Mutating a nanobody against a DUF2914 domain-containing protein

A negatively charged aspartate sits in a loop beside valine-rich strands on the target, a bacterial DUF2914 domain-containing protein. The binder is a nanobody that meets this surface with its loops CDR1, CDR2 and CDR3. All structures and outcomes here are computed predictions, untested by experiment.

Target sequence: MSGAQDESQSGQAAGEQLFQVARLVIAGSIDNLEPVGIVDAFAASTEKVYCFLEANQIREDTTASFVWYHGETKMAAVDLPLRQGARWRTYSSKKLGGKTGDWRVEIQDAEGNVLEVVGFTVE

Starting nanobody: EVQLVESGGGLVKPGGSLRLSCAASGFTLSLYVMAWFRQAPGKEREFVSAIRVTGSTHYADSVKGRFTISRDNAKNSLYLQMNSLRAEDTAVYYCARKGNGPVTLAESLFRYWGQGTLVTVSS

The predicted pose of the binder on its target:
Amino acid sequence: MSGAQDESQSGQAAGEQLFQVARLVIAGSIDNLEPVGIVDAFAASTEKVYCFLEANQIREDTTASFVWYHGETKMAAVDLPLRQGARWRTYSSKKLGGKTGDWRVEIQDAEGNVLEVVGFTVE
Amino acid sequence: EVQLVESGGGLVKPGGSLRLSCAASGFTLSLYVMAWFRQAPGKEREFVSAIRVTGSTHYADSVKGRFTISRDNAKNSLYLQMNSLRAEDTAVYYCARKGNGPVTLAESLFRYWGQGTLVTVSS
Repeated sequence: MSGAQDESQSGQAAGEQLFQVARLVIAGSIDNLEPVGIVDAFAASTEKVYCFLEANQIREDTTASFVWYHGETKMAAVDLPLRQGARWRTYSSKKLGGKTGDWRVEIQDAEGNVLEVVGFTVE
Repeated sequence: EVQLVESGGGLVKPGGSLRLSCAASGFTLSLYVMAWFRQAPGKEREFVSAIRVTGSTHYADSVKGRFTISRDNAKNSLYLQMNSLRAEDTAVYYCARKGNGPVTLAESLFRYWGQGTLVTVSS
């Protein structure tokens, strides 16, 4: 639409997303490519957690970056492939190292745009 | 412990304004999808507005253009500015934090709720 994206003045089409995020889930494990143990908080004794992504409407082969934060500290960035198609499931895992408090994972596209974020706590 | 405490409700005449606040504790508010819901007497609770971690905002059609959601990360608080109030805006307003799961804004995905604050719009 004419004035649809006021912030979208860099380039011609600010809405050129190569994929859509359908699910973004933090889980205790992955079983048969599906998240298991979906909770908002994990015990401090938890060794690692998984961030599961379901992407839809993938217009061409590309990557999704899983950027893990503990508080404001960037802990890791993991680039994972997405294949062109209707649906793609993938996941990243992270050892928590006993670090309590707020964590989050940002899903970024290949251009660094943050598409979605999921948070969790370690207690 | 996660807590959400709403305030700012009251009696206001049609056409008036109110600003609702939601103080969050036990988590960093800006790292989660936050929303306002409302429940009028005798009706089901309904979505009002949400703000995503990215700052993207969403509104029910019935409040779009009149209500503004915002957050203040330094105060760990969520706000709802309500302008041009109408009798049908009378309801208990709830602050809510979305849980882990699909990226949609369905009420069932919101796992933490405040006690609510009453807004009455009446001559």

Numbering runs sequentially along each chain and follows no antibody scheme. Every mutation is made in the binder, and each mutant is compared with the baseline, the best design so far.

Is leucine in place of Asn100, in CDR3, a gain, a loss or neutral for predicted binding?

Prediction: A large loss. Asn100 hydrogen bonds to the target's backbone at Ile26 and Val39 and rests against Val25, Ile26 and Ile38. Leucine's side chain cannot form hydrogen bonds, which may be why the mutant has no reliable pose.

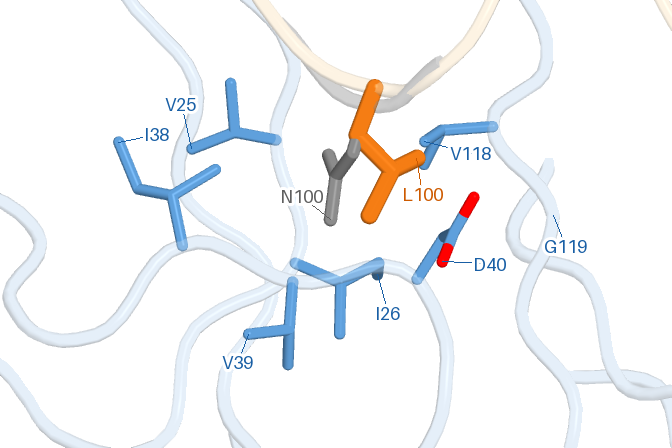
Leucine in place of Asn100 near target Ile26, Val39 and Asp40, with the old side chain gray, the new one orange and target residues blue. These views use one predicted model apiece and draw its polar contacts as dashes; the text follows the consensus of the predictions, so the two can differ.

Is glutamine in place of Val103, in CDR3, enhancing, neutral or detrimental to modelled affinity?

Prediction: Neutral, so valine stays. Val103 touches the target's Val21, Ala22 and Glu116. In a shifted pose, glutamine trades Glu116 for Arg23 and hydrogen bonds to the Leu24 backbone, while its own backbone bonds to Ala22. Binder Leu31 loses target Asp102, so gains and losses may cancel.

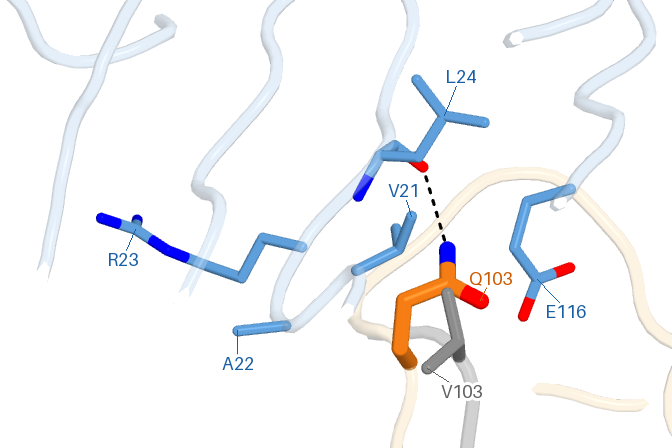
Glutamine in place of Val103, with target Val21, Ala22, Arg23 and Leu24.

Is arginine in place of Val103 expected to weaken or strengthen the binder's grip?

Prediction: It weakens it greatly. Valine's contacts with target Val21, Ala22 and Glu116 give way to an uncertain placement. A long, charged side chain probably suits this partly nonpolar patch poorly.

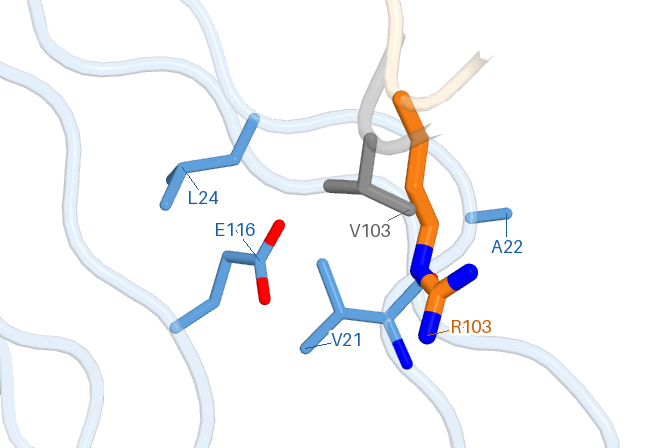
Arginine in place of Val103, with target Val21, Ala22 and Glu116.

For computed binding, is phenylalanine in place of Val53, in CDR2, an improvement or a regression?

Prediction: A regression. Val53 makes a nonpolar contact with the target's Val117, whereas the mutant finds no dependable pose. The ring may be too bulky here.

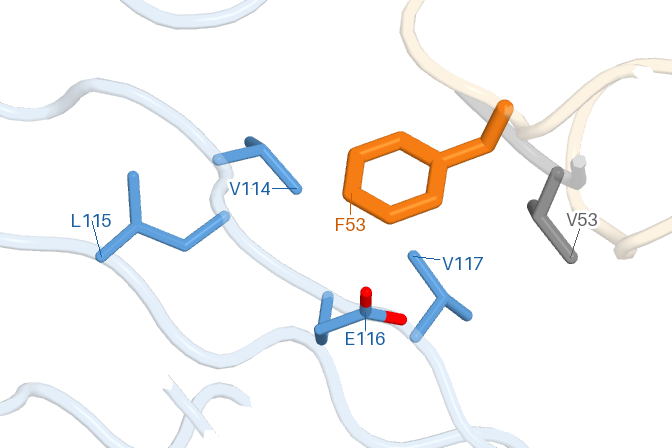
Phenylalanine in place of Val53, with target Val114 through Val117.

Compared with the baseline, does phenylalanine in place of Tyr32, in CDR1, improve predicted binding?

Prediction: Yes, greatly, and this mutant becomes the baseline. The ring keeps its contact with target Gly119 and adds Asp40. Binder Leu31 gains a backbone hydrogen bond with Gly119, although Asn100 stops packing against target Ile26 and Ile38. Removing the hydroxyl may let CDR1 settle more comfortably against the strand.

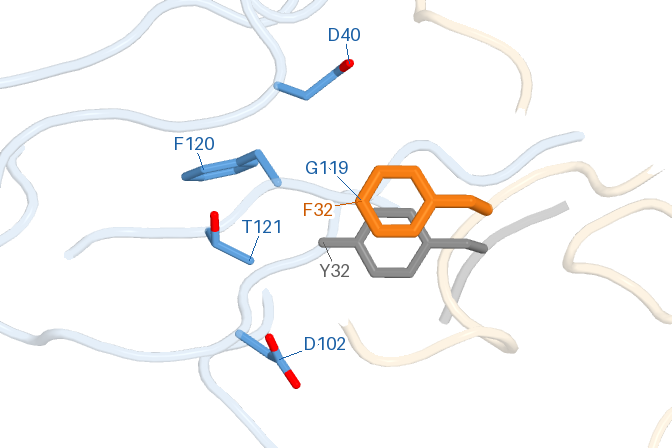
Phenylalanine in place of Tyr32, with target Asp40, Asp102 and Gly119.

Does tyrosine in place of Arg52, in CDR2, count as a gain, a loss or neutral for modelled binding?

Prediction: A large loss. Arg52 forms a salt bridge with the target's Glu116, which uncharged tyrosine cannot replace. The mutant cannot be placed with confidence, suggesting that the charge pair helps anchor CDR2.

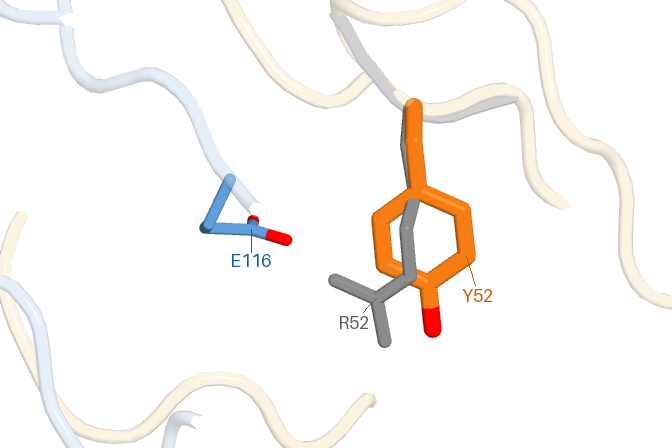
Tyrosine in place of Arg52, laid onto the earlier design's pose, with target Glu116.

On the baseline carrying Phe32, is leucine in place of Asn100 enhancing, neutral or detrimental to predicted affinity?

Prediction: Strongly detrimental. Asparagine here hydrogen bonds to target Asp40 and the backbone of Ile26 and Val39. Leucine merely leans on Ile38, Val39 and Asp40. The pose shifts, and binder Leu31 and Gly101 lose their backbone bonds to the target. New contacts near the target's N terminus apparently cannot compensate.

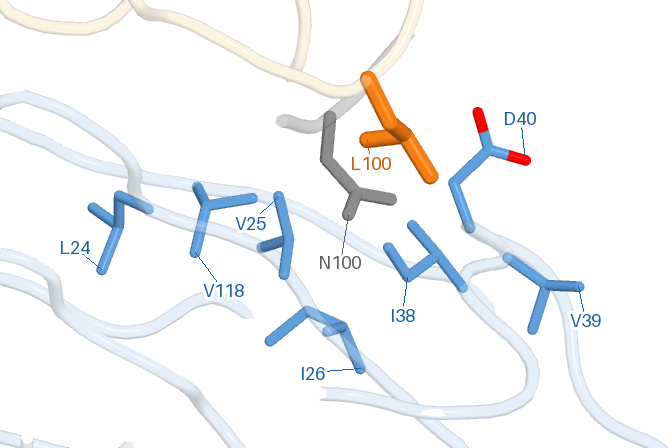
Leucine in place of Asn100, with target Ile26, Ile38, Val39 and Asp40.

Does leucine in place of Arg111, in CDR3, weaken or strengthen the modelled grip?

Prediction: Neither, so arginine stays. Arg111 only grazes the target's Ile38 and Asp40, and leucine makes no lasting contact. The position seems to contribute little.

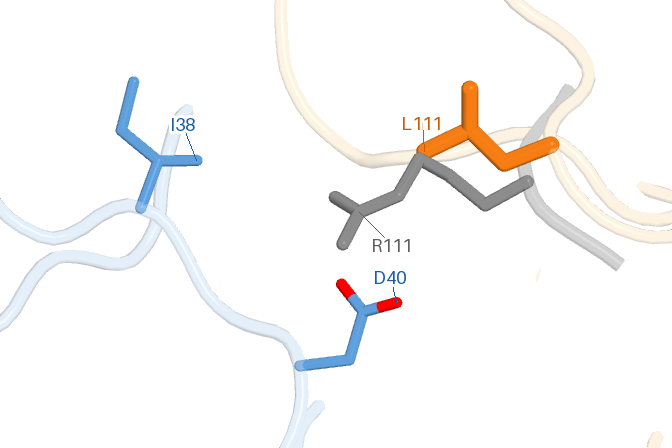
Leucine in place of Arg111, with target Ile38 and Asp40.

Is histidine in place of Thr28, in CDR1, an improvement or a regression in predicted binding?

Prediction: Neither; it performs on par and is not kept. Histidine preserves threonine's hydrogen bond to target Asp102 and also packs against it. Elsewhere, binder Asn100 regains target Ile38 while binder Leu31 loses target Arg104. Either polar side chain seems adequate.

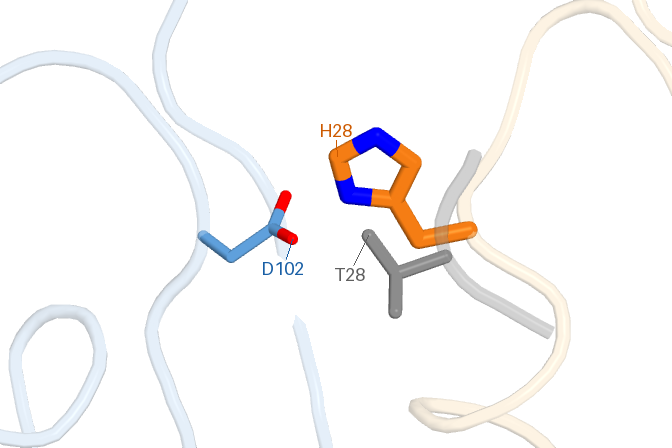
Histidine in place of Thr28, with target Asp102.

Against the baseline, does phenylalanine in place of Thr54, in CDR2, improve computed binding?

Prediction: No, it declines sharply. Threonine lightly brushes target Val114 through Val117, while the ring presses on Glu106, Val114 and Val117. The pose shifts, removing the backbone bond from binder Leu31 to target Gly119 and the contact from binder Phe32 to target Asp40. The added packing plausibly comes at CDR1's expense.

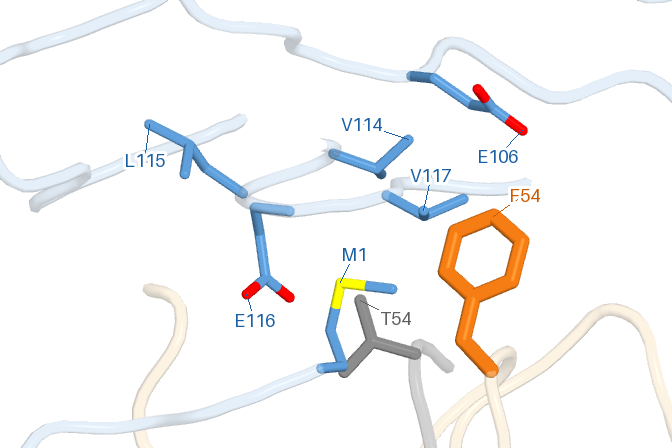
Phenylalanine in place of Thr54, with target Glu106, Val114 and Val117.

Is histidine in place of Leu31, in CDR1, a gain, a loss or neutral for expected binding?

Prediction: A loss. Leucine lies against target Asp102 and Arg104 and shares a backbone bond with Gly119. Histidine hydrogen bonds to Glu72 and Arg104 in a shifted pose. Binder Phe32 and Arg97 lose target Asp40, and binder Gly101 loses target Leu24, which probably outweighs the new bonds.

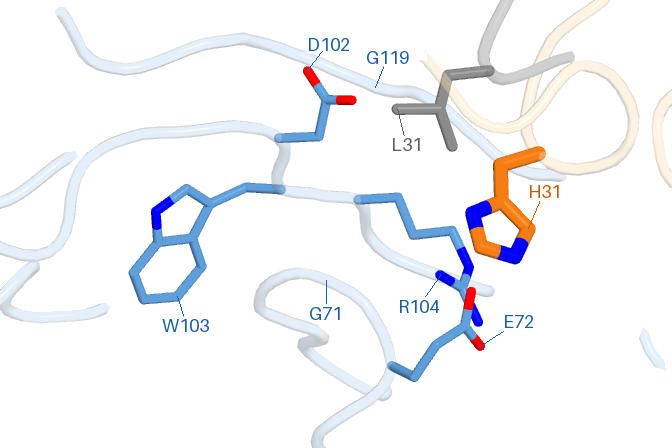
Histidine in place of Leu31, with target Glu72, Asp102, Arg104 and Gly119.

How does tryptophan in place of Val103 rate for modelled affinity: enhancing, neutral or detrimental?

Prediction: Strongly detrimental. Valine fits against target Val21, Ala22 and Glu116, with its backbone bonded to that of Ala22. No convincing pose emerges with tryptophan, whose bulk may keep the backbones apart.

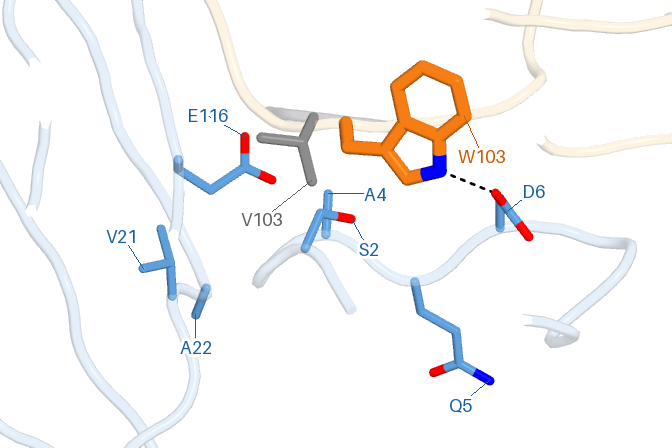
Tryptophan in place of Val103, with target Val21, Ala22 and Glu116.

Does glutamine in place of Asn100 weaken or strengthen the predicted grip?

Prediction: It strengthens it, and this mutant becomes the baseline. Glutamine keeps the hydrogen bonds to target Asp40 and the Ile26 and Val39 backbone. It still touches Val118 and exchanges Val25 for packing against Ile26 and Ile38. Binder Thr54 gains target Glu116, while Phe32 loses target Gly119. The longer side chain may pack better while offering the same amide.

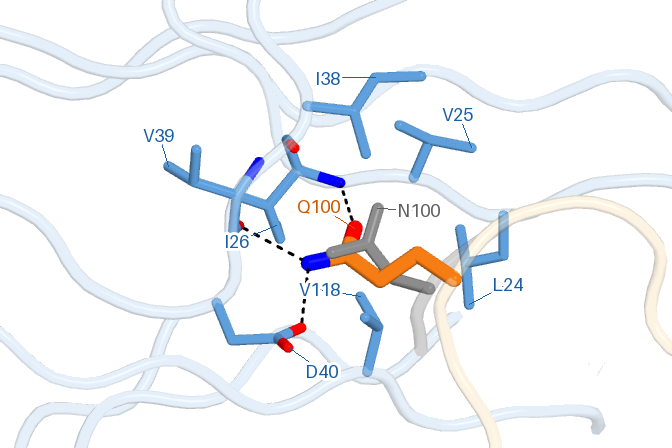
Glutamine in place of Asn100, with target Ile26, Ile38, Val39, Asp40 and Val118.

For modelled binding, is lysine in place of Leu31 an improvement or a regression?

Prediction: A large regression. Leucine rests on target Asp102 and Gly119, whereas lysine lies against the target's positively charged Arg104. Repulsion may drive the accompanying shift, in which binder Phe32 and Thr54 lose target Asp40 and Glu116, respectively.

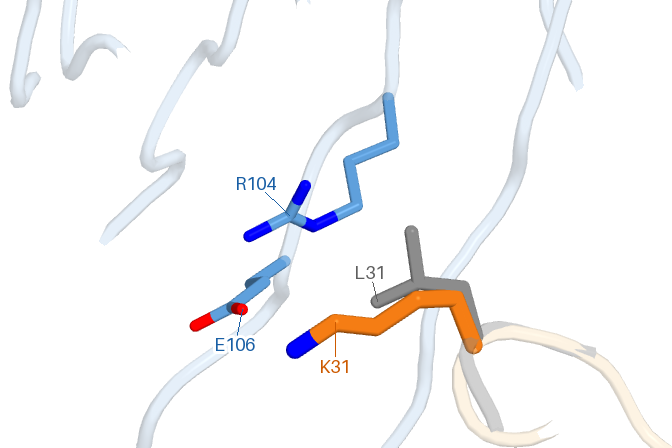
Lysine in place of Leu31, with the old binder laid onto the new pose, near target Arg104 and Glu106.

Relative to the baseline, does leucine in place of Val53 improve expected binding?

Prediction: No, it declines. Leucine keeps valine's contact with target Val117 and adds Val118, but neighboring binder Thr54 loses target Glu116. As with phenylalanine, extra size may disturb how CDR2 sits.

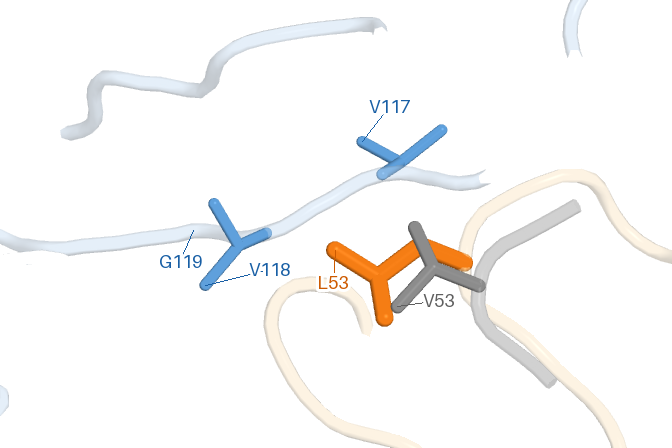
Leucine in place of Val53, with target Val117, Val118 and Gly119.

Is glutamate in place of Val103 a gain, a loss or neutral for computed binding?

Prediction: A large loss. Valine's packing and backbone bond at target Ala22 give way to an unreliable pose. Since similarly sized glutamine is tolerated on an earlier baseline, the likely problem is negative charge near the target's Glu116.

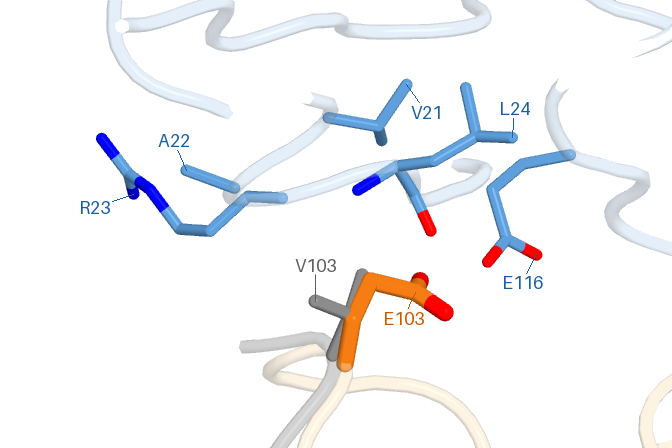
Glutamate in place of Val103, with target Val21, Ala22, Arg23 and Glu116.

Is arginine in place of Tyr59, in CDR2, enhancing, neutral or detrimental to predicted affinity?

Prediction: Neutral, so tyrosine stays. Tyrosine has no consistent partner, while arginine touches the target's Asp6 and forms a salt bridge with it. The contacts do not explain why this brings no benefit.

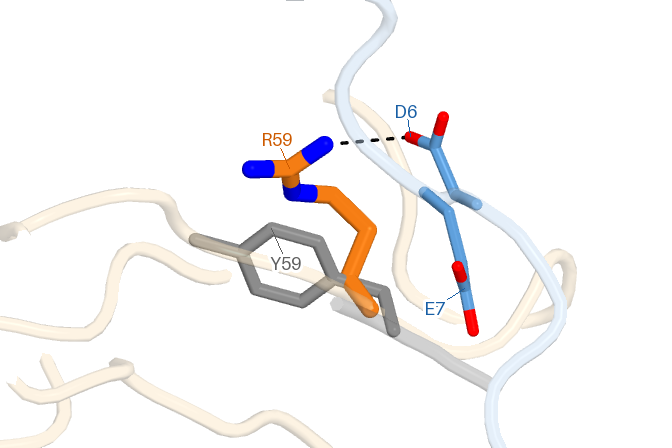
Arginine in place of Tyr59, with target Asp6 and Glu7.

Which design comes out best overall?

It carries phenylalanine in place of Tyr32 and glutamine in place of Asn100. Its predicted binding is far better than the starting design's, and its interface is modelled with confidence.

Final nanobody: EVQLVESGGGLVKPGGSLRLSCAASGFTLSLFVMAWFRQAPGKEREFVSAIRVTGSTHYADSVKGRFTISRDNAKNSLYLQMNSLRAEDTAVYYCARKGQGPVTLAESLFRYWGQGTLVTVSS

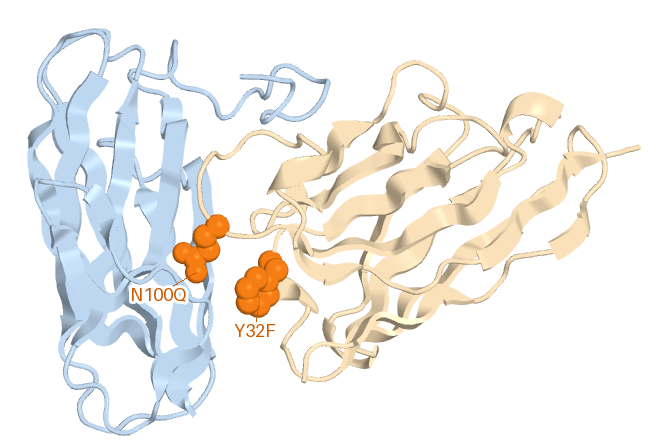
The final complex, with the target pale blue, the binder pale orange and the mutated side chains Phe32 and Gln100 as orange spheres.

What does this target want from a binder?

In CDR3, the predictions favor an amide at position 100, preferably glutamine, to hydrogen bond with target Asp40 and the backbone of Ile26 and Val39. Binder Arg97 pairs with the same aspartate, while Gly101, Pro102 and Val103 lie along target Val21 through Leu24. Position 103 suits an uncharged side chain of modest size, valine or glutamine.

In CDR1, they favor phenylalanine over tyrosine at 32, leucine at 31, and threonine or histidine at 28 to bond with target Asp102. In CDR2, they favor arginine at 52 opposite target Glu116, followed by the compact Val53 and Thr54.

The predictions disfavor extra bulk at binder positions 53 and 54, charge or a large ring at 103, histidine or lysine at 31, and losing either the amide at 100 or the charge at 52. New contacts seem to offer little when they displace those already holding the loops in place.